The binder covers a surface near the C-terminus of an endonuclease from the Terrabacteria group. Here a helix presents several acidic side chains around a tryptophan and a cysteine. The largely hydrophobic tail of the chain follows this helix, and a short loop from earlier in the sequence lies alongside it.

Target sequence: MTQLKEGDFFLPYNKNLVERAREMRKNPTPAEGKLWNLLKGTRPFGRDGIRVWRQRPIDHFIVDFYIPQLNLVIEVDGDSHFSPDGQAYDQERSRIIEGYDLTVVRFTNHEVLHNLDEVWERICEFLPF

Starting design, a 63-residue minibinder: DEEVFQEFKRKFTKYLDIFKELLEKRGEEALREFIIRKAKKVAPKASEKVLQRLVDLILSLIQ

Modelled complex:
């Protein structure tokens, strides 16, 4: 089972991460909801395009968005990510995720809420052409 | 360089719907810059003539 790494489609389920991820999908922040609406239905993304997963368990973390075709993780960061404890956690999280050959891109809540077209363009930079 | 242009044509024409969306969302200047950035990743030594030829092709196909 070479695909037991938590960054694969068939992650080993920690039931607590699965339930927590499901809860987070039900209660997105305004920025997470806005970005999800973009990624589920705006070209090139969506069910008939490049698939996006939200609140996806990877390793011991739940990432905001995961796009397997682009090897991309997207995080929408609030102000709490800039505290000393938040920064240490983000560094360890990024190190682990990047160890799976994934790229992490971070946007602030402000960028998503107020500059969504630019966010879309930045995500499109990772298209495989 | 005709070979470079044909490779650009093959790769980039698969994504005309994205270029059309970018034109509508961000305008022509933003689209031109996006195309050139992506083309330089594919062929860093591409001449300005080839890059402009690619931009002109894409604009003609989406308008």

From the binder's first helix, Phe12, Tyr15 and Phe19 gather around target Phe129, while Ile18, Glu21 and Leu22 lie against target Trp120. Binder Lys25 and Arg26 form salt bridges with target Asp117 and Glu121, respectively. The second helix adds Phe34, Arg37 and Lys38, which meet the target between Glu121 and Phe129.

All structures and binding outcomes described here come from computation, not from measurement. Each step makes one or two replacements in the running best and is compared with it.

## Step 1: Positions 18 and 22

Ile18→Leu and Leu22→Asn together decrease predicted affinity sharply. In the starting design, Ile18 touches target Pro44, Trp120 and Leu127, and Leu22 rests on target Trp120 and Glu121. The variant cannot be placed reliably on the target. A polar amide may be a poor partner for the tryptophan ring, but the two replacements are not separated here.

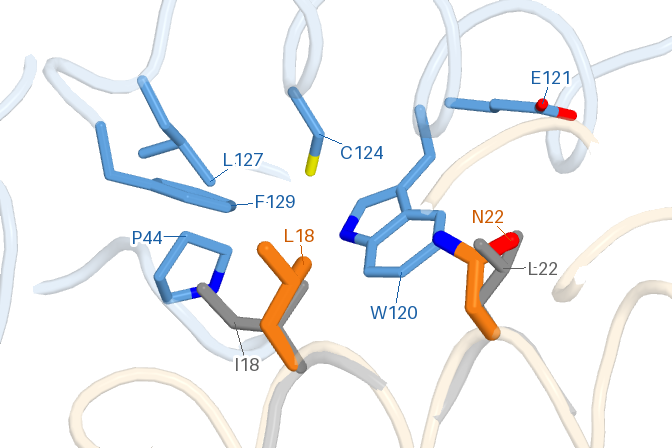
Ile18→Leu and Leu22→Asn overlaid on the earlier pose, with old side chains in gray, new ones in orange and target residues, including Pro44, Trp120 and Glu121, in blue. The close-ups each come from a single predicted structure, whose polar contacts are dashed; a bond that most other predictions lack is treated as absent in the text.

## Step 2: Position 25

Lys25→Asn has a strongly negative predicted effect. Near the end of the first helix, the lysine lies against target Trp120 and pairs its charge with target Asp117. Asparagine is shorter and neutral, so it probably cannot do both jobs, and the model finds no dependable binding arrangement. The starting design remains the running best.

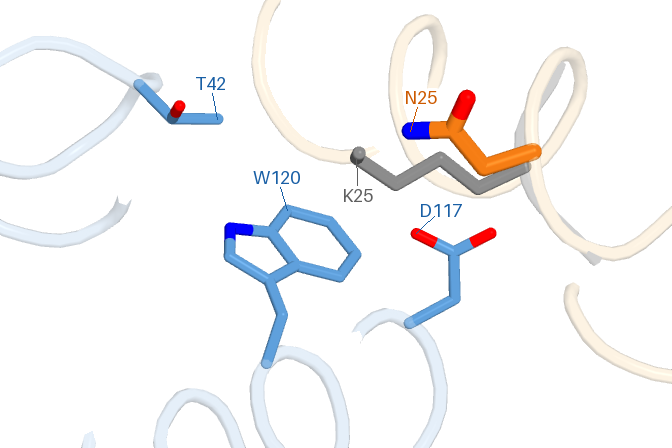
Lys25→Asn overlaid on the earlier pose, beside target Thr42, Asp117 and Trp120.

## Step 3: Position 25

With Lys25→Arg, predicted affinity increases. Arginine keeps the packing against target Asp117 and Trp120 and the salt bridge to Asp117, while binder Glu21 gains a contact with target Thr42. Its broad, flat guanidinium group may suit a site with both a carboxylate and an aromatic ring better than lysine's amine does. Arg25 is carried forward.

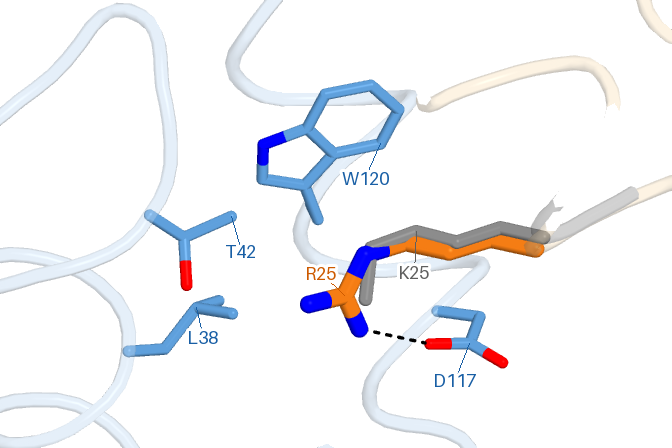
Lys25→Arg beside target Leu38, Thr42, Asp117 and Trp120.

## Step 4: Positions 25 and 30

Combining Arg25→Val with Ala30→His brings a large decrease in predicted affinity, and the binder's placement becomes uncertain. Valine has neither the charge to pair with target Asp117 nor arginine's reach toward target Trp120. Ala30, on the second helix, only grazes target Glu121, so position 25 is the likelier cause, although the histidine may contribute.

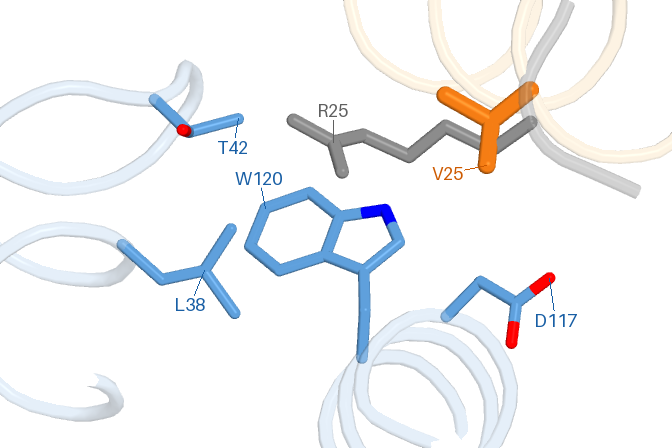
Arg25→Val near target Asp117 and Trp120.

## Step 5: Position 38

The predicted effect of Lys38→Arg is negative. From the second helix, the lysine donates hydrogen bonds to the backbone of target Glu125, Leu127 and Phe129, and leans on Phe129. Arginine retains all of these interactions and adds both packing and a salt bridge with Glu125. The contacts therefore do not explain the decrease, and the running best is unchanged.

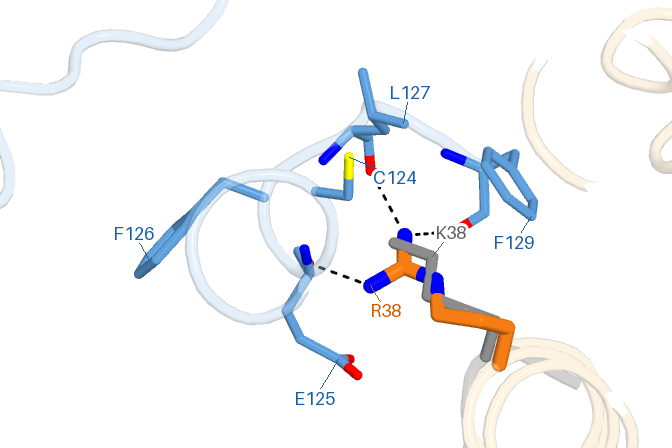
Lys38→Arg beside target Glu125, Leu127 and Phe129.

## Step 6: Positions 22 and 30

When Leu22→Val accompanies Ala30→Gln, predicted affinity decreases. Valine still meets target Trp120 but no longer reaches target Glu121, and binder Ile18 loses its own contact with Trp120. Gln30, like the alanine, makes only marginal contact with Glu121. Thinner packing around the tryptophan is a plausible explanation, though neither replacement is tested alone.

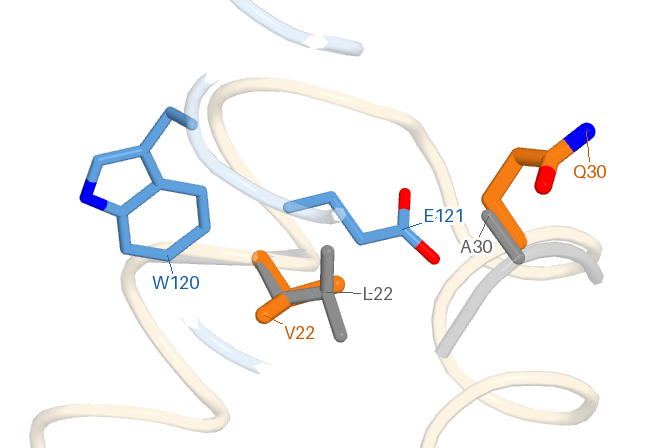
Leu22→Val and Ala30→Gln with target Trp120 and Glu121.

## Step 7: Positions 12 and 18

Phe12→Asn paired with Ile18→Leu has a large negative predicted effect. Phe12 ordinarily lies against target Phe129, and Ile18 sits among target Pro44, Trp120 and Leu127. No trustworthy model of the new complex emerges. Exchanging an aromatic ring for a small amide could uncover Phe129, but this step cannot divide the loss between the two positions.

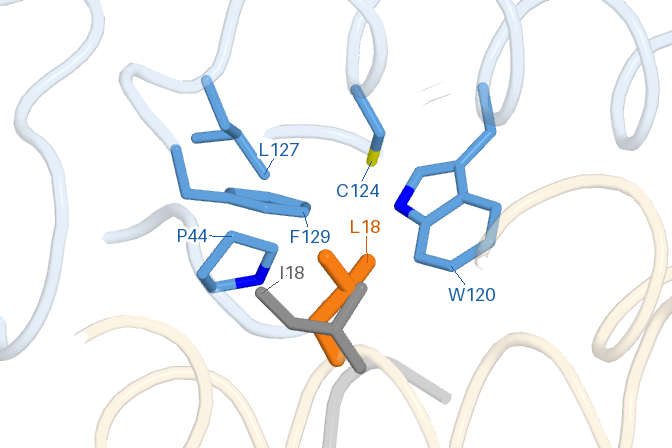
Ile18→Leu among target Pro44, Trp120, Cys124 and Leu127.

## Step 8: Positions 12 and 19

After Phe12→Val and Phe19→Arg, predicted affinity decreases steeply. The two phenylalanines, two turns apart on the first helix, both contact target Phe129 in the running best. The variant offers that ring a smaller side chain and a charged one. This probably dismantles its nonpolar surroundings, although the predicted complex is too uncertain to show new contacts.

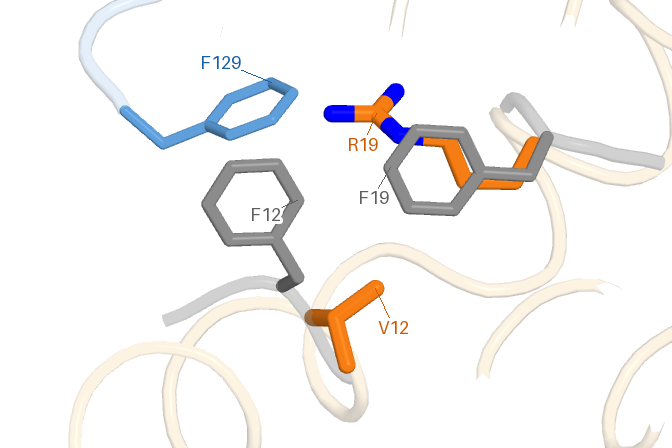
Phe12→Val and Phe19→Arg overlaid on the earlier pose, around target Phe129.

## Step 9: Position 22

Leu22→Ile decreases predicted affinity. Isoleucine keeps the contact with target Trp120 and gives up the one with target Glu121, just as valine does in step 6. Since leucine and isoleucine are isomers, shape seems to matter more than bulk here: leucine branches farther from the backbone, which may let it span both target residues. Leu22 stays.

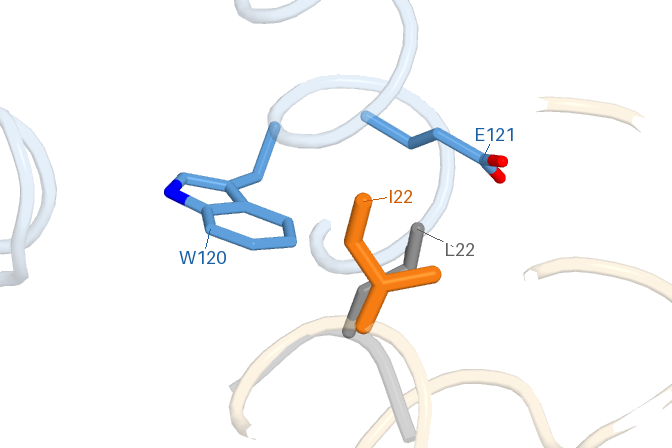
Leu22→Ile against target Trp120 and Glu121.

## Step 10: Position 19

For Phe19→Ser, the predicted effect is strongly negative, and no convincing bound arrangement is found. Small, polar serine presumably cannot replace the surface that Phe19 presents to target Phe129. Because binder Phe12 is intact this time, the step shows that a replacement at position 19 is enough to upset the modelled interface.

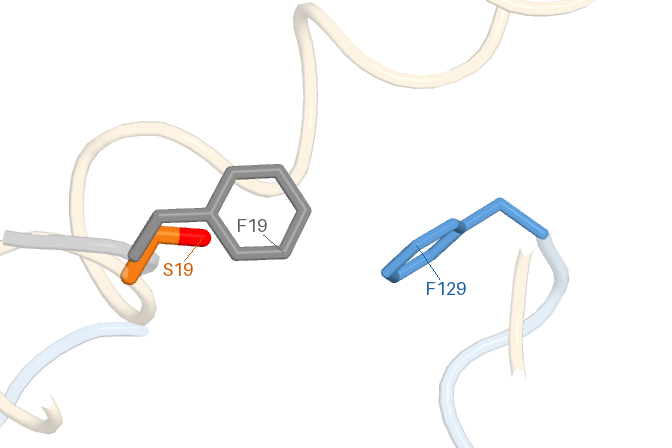
Phe19→Ser overlaid on the earlier pose, next to target Phe129.

## Step 11: Position 25

Arg25→Glu produces a large decrease in predicted affinity. The replacement puts a negative charge where arginine forms a salt bridge with target Asp117, on an already acidic helix. Repulsion is a reasonable inference, but the variant has no reliable placement in which to check it. The running best is still the design from step 3.

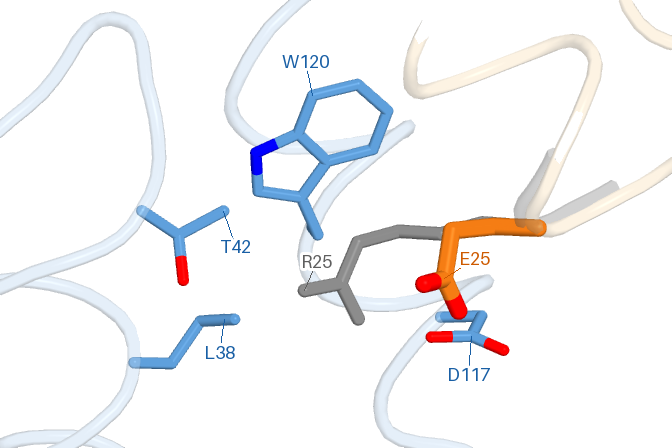
Arg25→Glu overlaid on the earlier pose, near target Asp117 and Trp120.

## Step 12: Positions 18 and 38

Ile18→Leu and Lys38→Met together increase predicted affinity. Leu18 keeps target Trp120 as a partner and trades target Pro44 and Leu127 for Cys124. Met38 lacks lysine's hydrogen bonds to the target backbone and lies against target Glu125 and Phe129. Elsewhere, binder Phe34 and Val42 gain contacts with Phe129, binder Tyr15 gains a hydrogen bond to the backbone of target Pro128, and binder Lys41 loses a salt bridge with Glu125.

A fuller nonpolar enclosure of Phe129 may outweigh the lost polar interactions, although neither replacement can be credited alone. Both are carried forward. That Leu18 is acceptable here also suggests that its partner replacements account for much of the loss in steps 1 and 7.

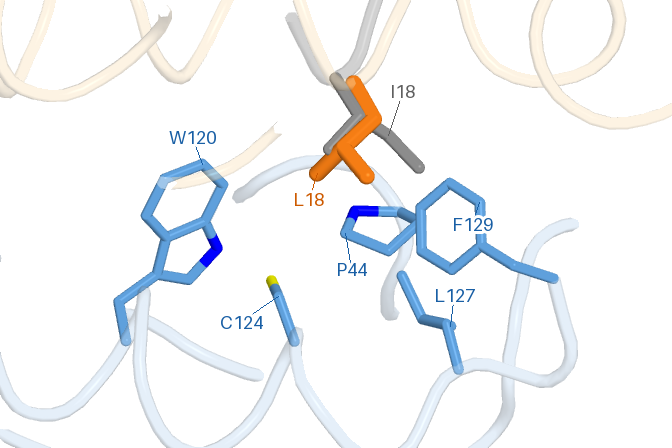
Ile18→Leu with target Pro44, Trp120, Cys124, Leu127 and Phe129.

## Step 13: Positions 38 and 42

With Met38→Gly and Val42→Phe, predicted affinity decreases greatly. Both original residues touch target Phe129, and Met38 also touches target Glu125. Glycine removes a side chain and tends to destabilize helices, while phenylalanine may crowd the space that valine fills. Either could explain why the model cannot settle on a binding position.

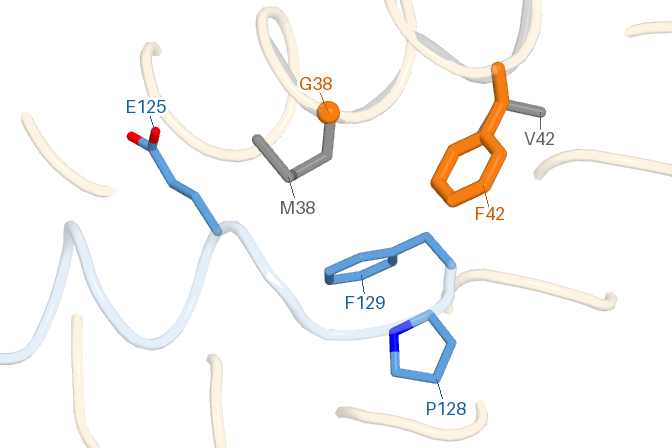
Met38→Gly and Val42→Phe overlaid on the earlier pose, beside target Glu125, Pro128 and Phe129.

## Step 14: Position 18

Leu18→Val has a positive predicted effect. Valine gives up target Cys124 and contacts target Pro44, Trp120 and Leu127, the same partners as the original isoleucine. Both valine and isoleucine branch at the β-carbon, a shape that may fit where the target's loop, helix and tail meet. Val18 joins Arg25 and Met38 in the running best.

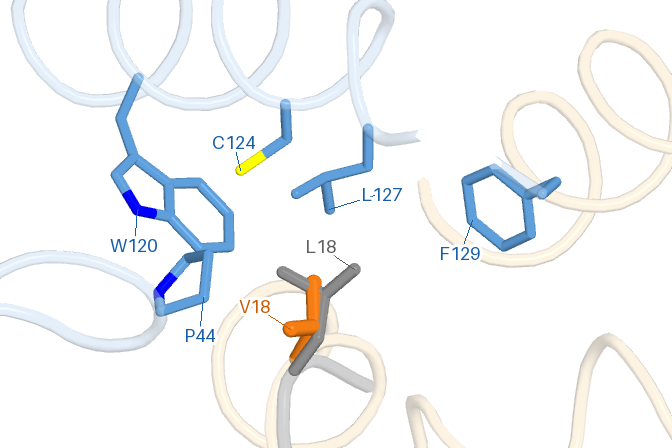
Leu18→Val among target Pro44, Trp120, Cys124 and Leu127.

## Step 15: Positions 25 and 26

The pair Arg25→Pro and Arg26→Val decreases predicted affinity severely, leaving the bound geometry unresolved. In the running best, Arg25 pairs with target Asp117, and Arg26 with target Glu118 and Glu121. The replacements remove both positive charges, and proline may also distort the end of the helix. Their individual shares are unknown.

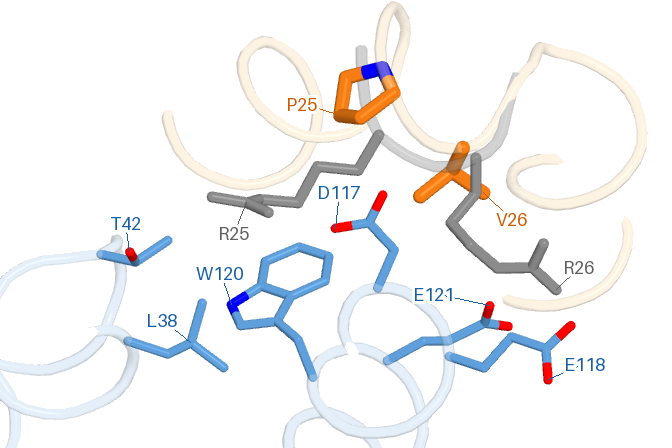
Arg25→Pro and Arg26→Val overlaid on the earlier pose, facing target Asp117, Glu118, Trp120 and Glu121.

## Step 16: Position 25

The predicted effect of Arg25→Asp is large and negative. Aspartate still touches target Asp117, but the salt bridge and the contact with target Trp120 disappear. Binder Glu21, Leu22 and Arg26 lose their packing against target Thr42, Trp120 and Glu118, respectively. A new salt bridge from Arg26 to Asp117 and a contact between binder Val18 and target Cys124 apparently do not compensate. As with the other variants here, the result suggests a need for length and positive charge, and Arg25 is retained.

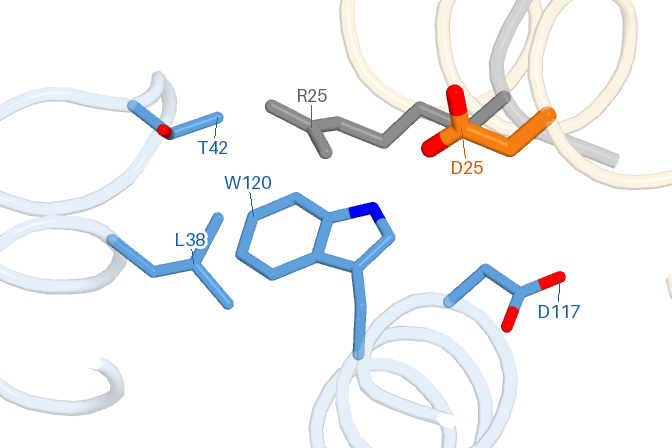
Arg25→Asp beside target Thr42, Asp117 and Trp120.

## The final design and the target's preferences

The best design overall is the one from step 14. It differs from the start by Ile18→Val, Lys25→Arg and Lys38→Met, and has much higher predicted affinity and a confidently modelled interface.

Final sequence: DEEVFQEFKRKFTKYLDVFKELLERRGEEALREFIIRMAKKVAPKASEKVLQRLVDLILSLIQ

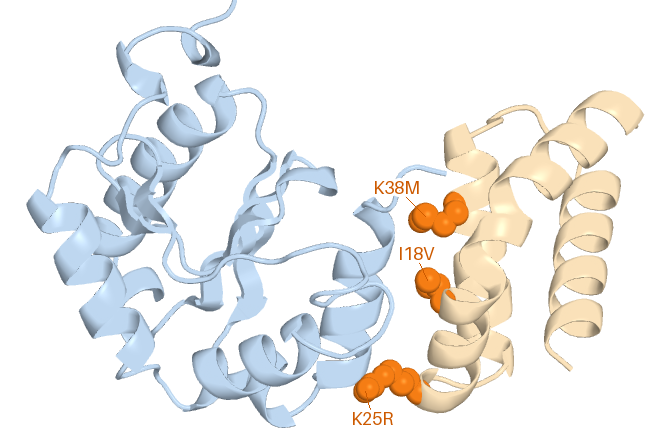
The whole final complex, with the target in pale blue, the binder in pale orange and the side chains that differ from the start as orange spheres.

Around target Phe129, the predictions favor an aromatic and nonpolar enclosure, supplied by binder Phe12, Tyr15, Phe19, Phe34, Met38 and Val42. Around target Trp120, they favor aliphatic side chains of particular shapes: valine over leucine at binder position 18, and leucine over isoleucine at position 22. Along the target's acidic helix, they favor long, positively charged side chains, most clearly binder Arg25 opposite Asp117, with binder Arg26 and Arg37 pairing with the nearby glutamates.

The predictions argue against short or acidic side chains at binder position 25, polar ones at position 19, and arginine at position 38. On the less direct evidence of paired replacements, they also favor keeping the ring at position 12 and avoiding glycine at 38 combined with a bulky residue at 42.